Our target is a DUF4440 domain-containing protein from Nocardia, possibly just one domain of the full protein. The site we'll look at is made mostly of beta strands, with neighbouring loops, and it mixes hydrophobic side chains with polar and charged ones.

Here is the target: MSDASGFDPRAEVEAVHRLLATWLGTDADPQVLDDFLATQHEDFSMVTVGGAVLGKKELRDGLRDARNSVPGLVIEISELEMVWHAGGLVVVRFVEGHRSGGAVEFRRTTAVLAADPGRRDRWLALQETAIAPRADRA

And here is the starting binder, a nanobody of 118 residues: EVQLVESGGRLVRTGGSLRLSCAASGSTFSIYLMGWFRQAPGKEREVVALIFPSGLVTWHADFVKGRFTISRDNAKNTVYLQMNSLKPEDTAVYYCAAVNTERKLGYWGQGTQVTVSS

Backbone model:
């Protein structure tokens, strides 16, 4: 799904989570972390599944120390919806399936993205909540 | 659904301050992503600031960063915009918005006029 600017929120969400999974799940090139962080606005902040508030600095510091900390991690995006689009913003909601080994963890995320053409630092804020595994998983 | 009523807009001098309020009624206020938007004559409506349901995560547009602060009081079903160091470029109708993240629906108030004179 894209808006009039050619921005595709689904593609953005999927690409960013591929970067994250590559960083956390492999002995990735340091550029992968730089590419991931470049998608985050300097004033980015989030609420984690545990209820903690992290700004961009805290996220960067934590991720720097987390290279390949979850070997083989795959993150799959499902149930993505564009909840609202106005004023140069897109609000999306989606499910993240984090799979490593035989374990799967699910989160539901609401994120606010900048829709401006050509912008790299689109991720403005988000909130994650944990959800139970589904019996009908794809 | 939710109904939104903005207040506090008025004429102020450059460098002045205002506090806008948006009272919400209807559905459960605490589940909504809230925002302030503005629209100057001849321009498209643009986001000013956003605040997540808990009040813990906010975002402000670069053109108001350091000058405007969004906040919310879930007990009073109210969202605020504190506006400091006002400039003539801030002249606009300011709208409160509420987004139900489980539905694809946003709600708008009717707006409150802010005019900043030199």
């Amino acid at each position: 799904m894209s808006d009039a600017s050619g921005f595709d929120p689904r593609a953005e969400v999927e690409a960013v989570h591929r970067l994250l999974a590559t960083w956390l799940g492999t002995d990735a090139d340091p550029q992968v972390l730089d590419d991931f962080l470049a998608t985050q606005h300097e004033d980015f902040s989030m609420v984690t599944v545990g209820g903690a508030v992290l700004g961009k600095k805290e996220l960067r510091d934590g991720l720097r120390d987390a290279r390949n900390s979850v070997p083989g991690l795959v993150i799959e995006i499902s149930e993505l919806e564009m909840v609202w689009h106005a004023g140069g913003l897109v609000v999306v909601r989606f499910v993240e399936g984090h799979r490593s080994g035989g374990a799967v963890e699910f989160r539901r995320t609401t994120a606010v993205l900048a829709a401006d053409p050509g912008r790299r630092d689109r991720w403005l804020a988000l909130q994650e909540t944990a959800i139970a595994p589904r019996a009908d998983r794809a | 659904e939710v109904q939104l009523v903005e207040s506090g807009g008025r004429l102020v001098r450059t460098g002045g301050s205002l506090r806008l309020s948006c009272a919400a009624s209807g559905s459960t206020f605490s589940i909504y992503l809230m925002g302030w938007f503005r629209q100057a004559p001849g321009k498209e409506r643009e986001v000013v600031a956003l605040i997540f349901p808990s009040g813990l995560v906010t975002w402000h547009a670069d053109f108001v960063k350091g000058r405007f602060t969004i906040s919310r009081d879930n007990a009073k079903n109210t969202v605020y915009l504190q506006m400091n160091s006002l400039k003539p470029e801030d002249t606009a109708v300011y709208y409160c918005a509420a987004v139900n993240t489980e539905r694809k629906l946003g709600y708008w108030g009717q707006g409150t006029q802010v005019t900043v004179s030199s």

Every structure and outcome I'll describe was computed, and none was tested in the laboratory. Residues are numbered sequentially along each chain, not by an antibody scheme. Each mutation was made in the binder, on the best design so far, which I'll call the template.

## Mutant 1: K104S

Predicted binding after K104S was worse than the template's. Lys104, in the binder's CDR3 loop, had rested against the target's Glu81 and formed a salt bridge with it. With serine, no reliable pose emerged, plausibly because a short, neutral side chain could replace neither the reach nor the charge.

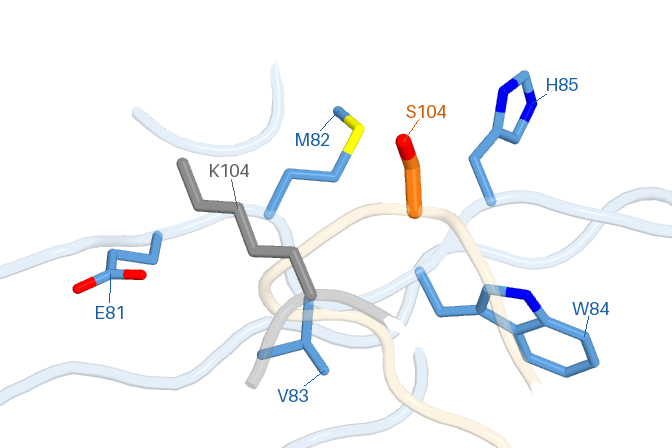
K104S laid onto the template's pose near target residues Glu81 to His85, with the old side chain gray, the new one orange and the target's residues blue. These views use one predicted model apiece and draw its polar contacts as dashes; the text follows the consensus of the predictions, so the two can differ.

## Mutant 2: E102D

With E102D, computed affinity diminished. The binder's Glu102, in CDR3, had only grazed the target's Arg93, and the aspartate mutant could not be placed with confidence. The mutation kept the charge and shortened the side chain, but so faint a contact hardly explained the loss.

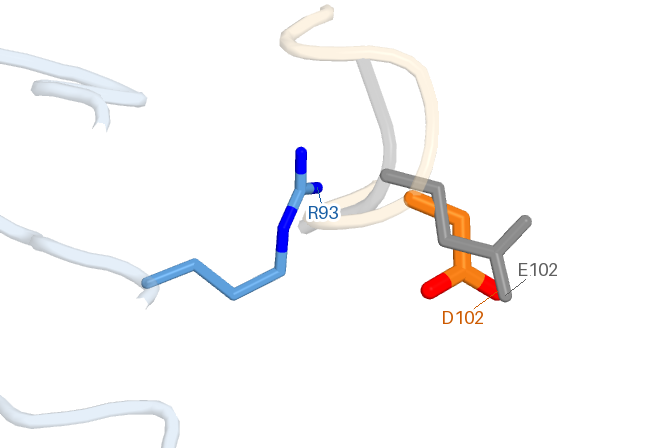
E102D beside the target's Arg93.

## Mutant 3: V57L

I'd call V57L a loser for predicted binding. Val57, in the binder's CDR2, had sat against the target's Met46 and Val47, whereas leucine left the pose uncertain. Both are hydrophobic, so I suspect that the longer side chain didn't fit against this strand.

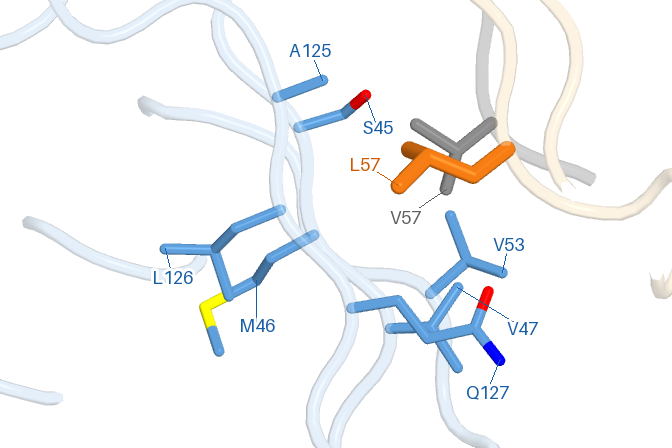
V57L with target residues including Ser45, Met46 and Val47.

## Mutant 4: T101N

After T101N, modelled binding was weaker than the template's. The binder's Thr101, in CDR3, had touched the target's Thr110 and made a backbone hydrogen bond with its Arg93. Asparagine gave no dependable pose. It is polar too, but lacks threonine's branch next to the backbone, so shape may have mattered.

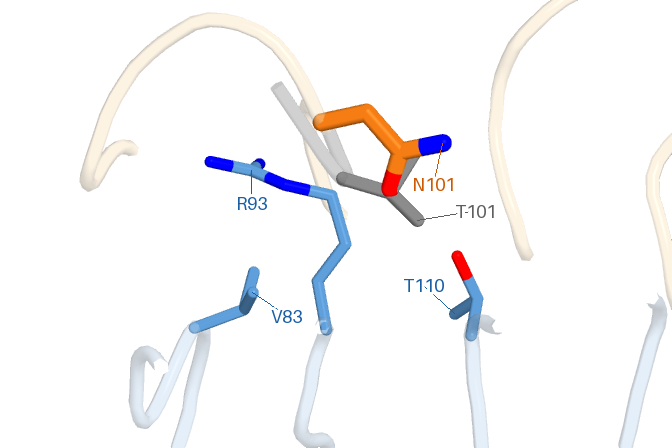
T101N laid onto the template's pose, near the target's Val83, Arg93 and Thr110.

## Mutant 5: W59Y

For W59Y, expected affinity fell. Trp59, in the binder's CDR2, had leaned on the target's Leu124, and with tyrosine the complex was no longer confidently predicted. The smaller, more polar ring perhaps covered that leucine less well.

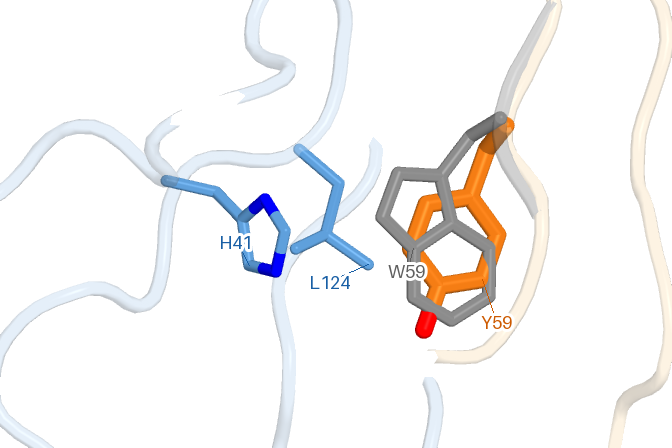
W59Y laid onto the template's pose, beside the target's His41 and Leu124.

## Mutant 6: V99L

V99L was a loser for computed binding. The binder's Val99, in CDR3, had joined its Phe37, Ala97 and Trp108 around the target's Trp84. The leucine mutant had no trustworthy pose, and my reading is that the extra length crowded this hydrophobic cluster.

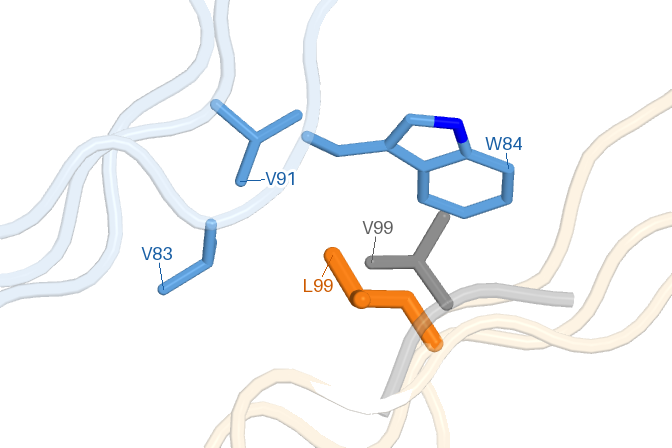
V99L near the target's Val83, Trp84 and Val91.

## Mutant 7: L105F

Binding after L105F was predicted to be worse, so the starting design remained the template. The binder's Leu105, in CDR3, had made no consistent contact with the target, and phenylalanine left the placement in doubt. Contacts didn't explain this one, although a bulky ring might have disturbed the loop.

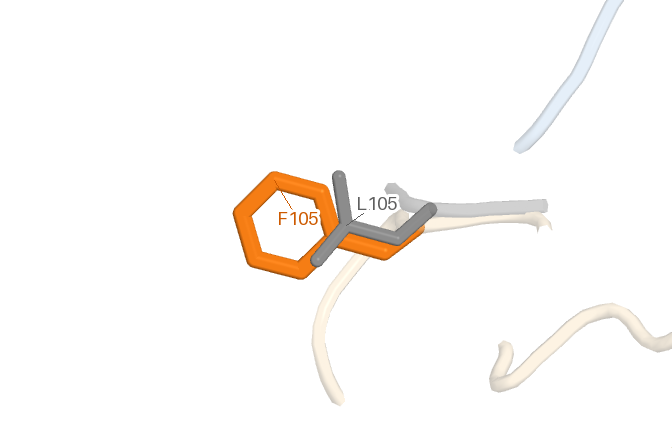
L105F, with no target residue close enough to be drawn.

## Mutant 8: L105T

With L105T, predicted affinity improved greatly, and this mutant became the template. Where leucine had lacked a steady partner, threonine just brushed the target's Val83. Elsewhere, the binder's Glu102 gained a salt bridge with the target's Arg93. Taking this together with the phenylalanine result, I infer that a smaller, more polar residue let CDR3 settle more favorably.

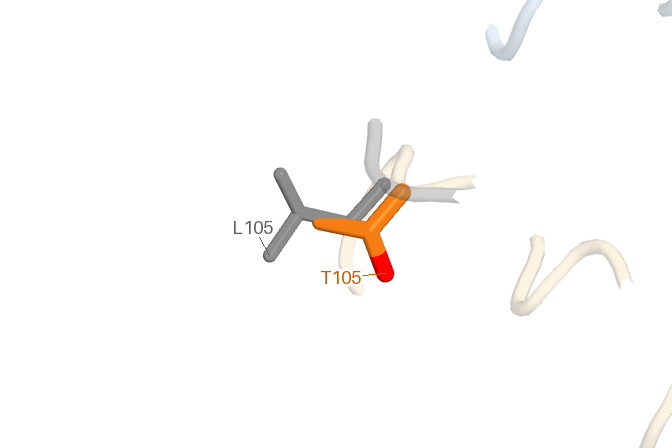
L105T, with no target residue near enough to appear.

## Mutant 9: T101H

I'd call T101H a heavy loser for modelled binding. In the new template, the binder's Thr101 lay against the target's Val83. Histidine yielded no convincing pose, probably because its polar ring was a poor match in size and shape for that spot.

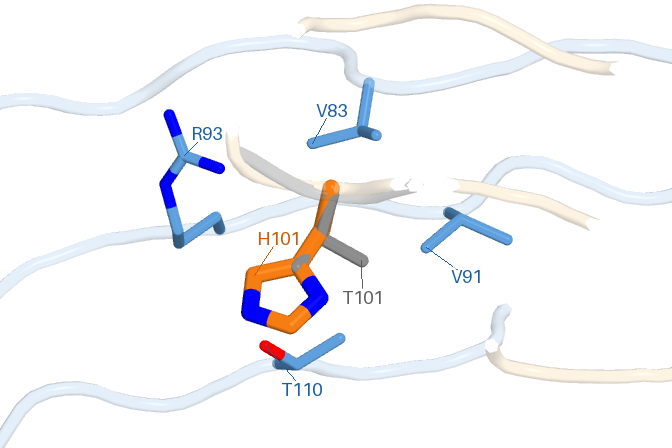
T101H among the target's Val83, Val91, Arg93 and Thr110.

## Mutant 10: T101V

Predicted binding after T101V was better than the template's, and the mutation was carried forward with L105T. The binder's Val101 kept threonine's contact with the target's Val83 and also pressed against Arg93 and Thr110. Valine has nearly threonine's shape, with a methyl in place of the hydroxyl, so it likely preserved the fit while offering more nonpolar surface.

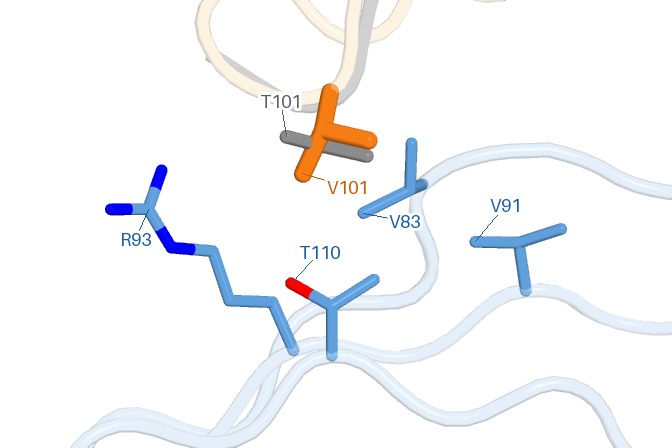
T101V among the target's Val83, Val91, Arg93 and Thr110.

## Mutant 11: F52H

For F52H, computed affinity dropped sharply. Phe52, in the binder's CDR2, had spread across the target's Thr110, Val112, Ala125, Leu126 and Gln127. With histidine, the binder found no reliable position. This broad patch of strands seemed to need a larger, greasier ring than histidine could supply.

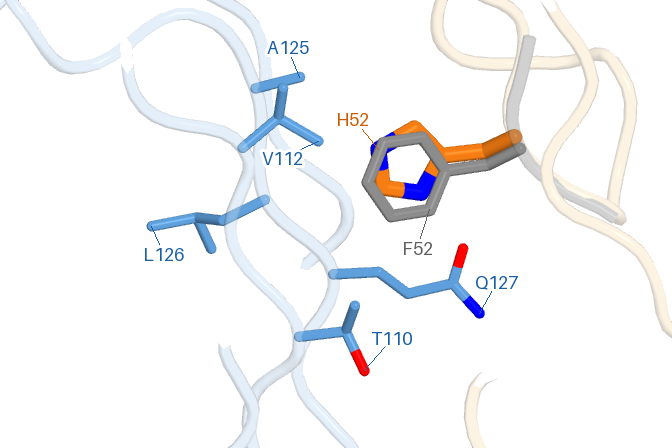
F52H with the target's Thr110, Val112, Ala125, Leu126 and Gln127.

## Mutant 12: E102D

On this template, I'd call E102D neutral for predicted binding, and it was not kept. Both glutamate and aspartate at binder position 102 formed a salt bridge with the target's Arg93. Remember that the same mutation had hurt the starting design. The intervening CDR3 changes may have made the shorter side chain tolerable.

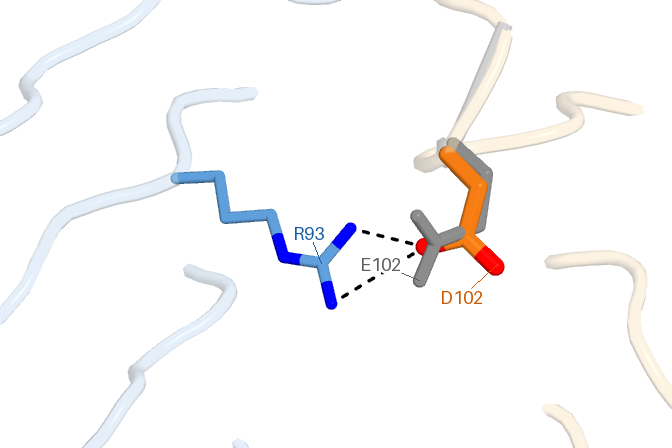
E102D next to the target's Arg93.

## Mutant 13: G106M

Modelled binding after G106M was far worse than the template's. The binder's Gly106, in CDR3, had scarcely reached the target's Trp84, and methionine did pack against it. But the binder's Ala97 lost its own contact with Trp84, its Val47 lost a backbone hydrogen bond to the target's Gly87, and its Glu102 lost the salt bridge to Arg93.

New backbone hydrogen bonds linking the binder's Val101 and Glu102 to that arginine evidently didn't compensate. Methionine appeared to have gained its contact by nudging other parts of the interface out of place.

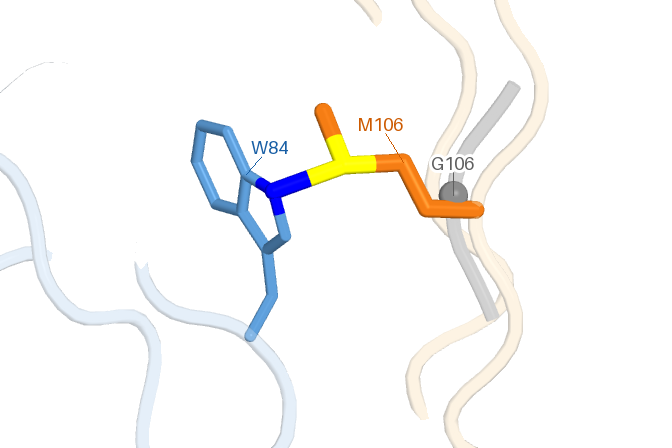
G106M beside the target's Trp84.

## Mutant 14: V101G

With V101G, expected affinity diminished greatly. Glycine removed the binder side chain that had met the target's Val83, Arg93 and Thr110, and the pose became uncertain. It probably left a gap and made the loop floppier as well.

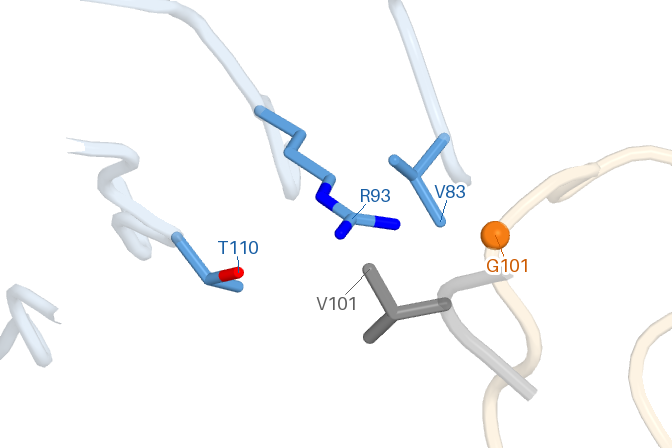
V101G laid onto the template's pose, near the target's Val83, Arg93 and Thr110.

## Mutant 15: N100D

I'd call N100D a winner for predicted binding, and it joined L105T and T101V in the template. At this position in the binder's CDR3, asparagine and aspartate alike only skimmed the target's Val83, so the contacts didn't account for the gain. The negative charge might have steadied the loop, but that is a guess.

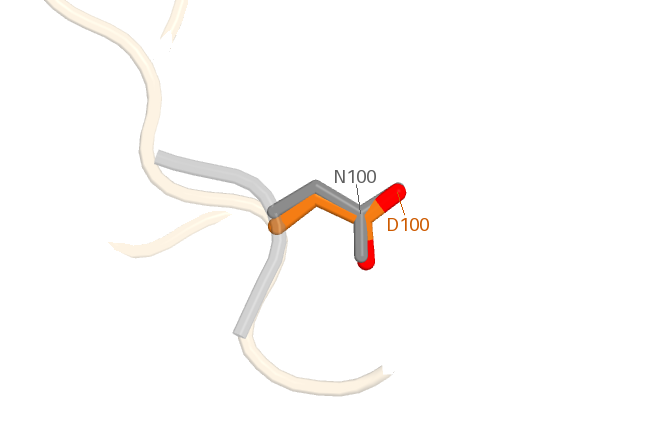
N100D, with no target residue close enough to be shown.

## Mutant 16: V57W

After V57W, computed binding was much worse than the template's. The binder's Val57 had nestled against the target's Ser45, Met46 and Val47, while tryptophan produced no credible pose. Leucine had also lost here, which suggested little room for anything larger than valine.

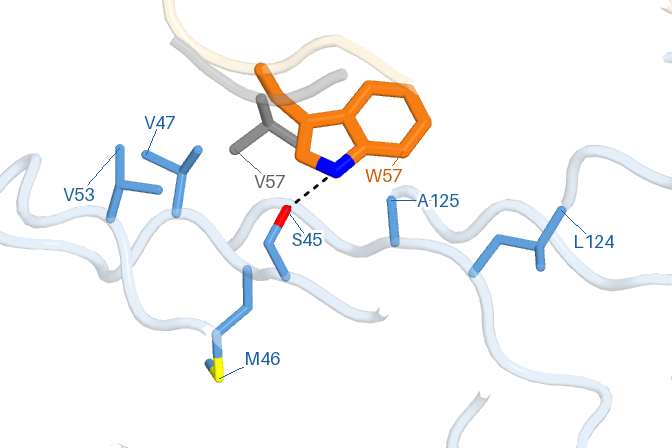
V57W with target residues including Ser45, Met46 and Val47.

## Mutant 17: E102D

With E102D, now on the template carrying N100D, predicted affinity was about the same, and the template stayed as it was. The binder's Asp102 paired with the target's Arg93 just as Glu102 had. In this setting, either length of acidic side chain seemed to serve.

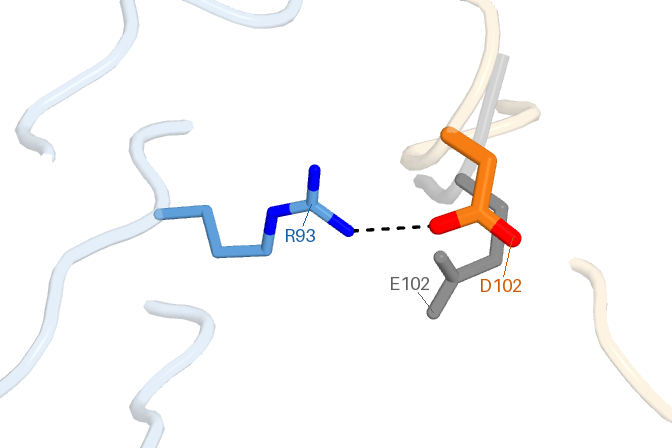
E102D alongside the target's Arg93.

## What this target wants

The best design overall carried N100D, T101V and L105T, all in CDR3. It was predicted to bind far better than the starting design, and its interface was modelled with confidence.

Here is its sequence: EVQLVESGGRLVRTGGSLRLSCAASGSTFSIYLMGWFRQAPGKEREVVALIFPSGLVTWHADFVKGRFTISRDNAKNTVYLQMNSLKPEDTAVYYCAAVDVERKTGYWGQGTQVTVSS

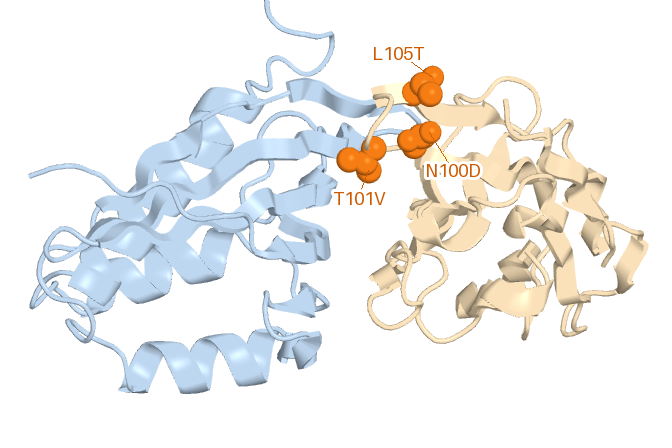
The whole final complex, with the target pale blue, the binder pale orange and the side chains changed by N100D, T101V and L105T as orange spheres.

So, what did the predictions favor? First, closely fitted hydrophobic side chains over the target's strands. In CDR2, that meant Phe52 on the target's Val112 and Ala125 to Gln127, a compact Val57 on Ser45 to Val47, and a large Trp59 on Leu124 and His41. Around the target's Trp84, the binder's small Ala97 and Val99 sat with its aromatic framework residues Phe37 and Trp108.

Second, they favored a CDR3 with complementary charges: Lys104 for the target's Glu81, and an acidic residue at 102 for its Arg93. Position 101 did best with small, branched, nonpolar valine. Aspartate at 100 and threonine at 105 helped despite hardly touching the target.

The binder's framework also contributed, with Val47 hydrogen bonded to the backbone of the target's Gly87, Asp62 bonded to the target's His41, and Lys65 paired with its Asp43. Those positions were never varied, so their preferences remained untested.

Finally, the predictions argued against extra bulk at binder positions 57, 99, 105 and 106, against smaller, more polar rings at 52 and 59, against asparagine, histidine or glycine at 101, and against trading the lysine at 104 for a short, neutral side chain.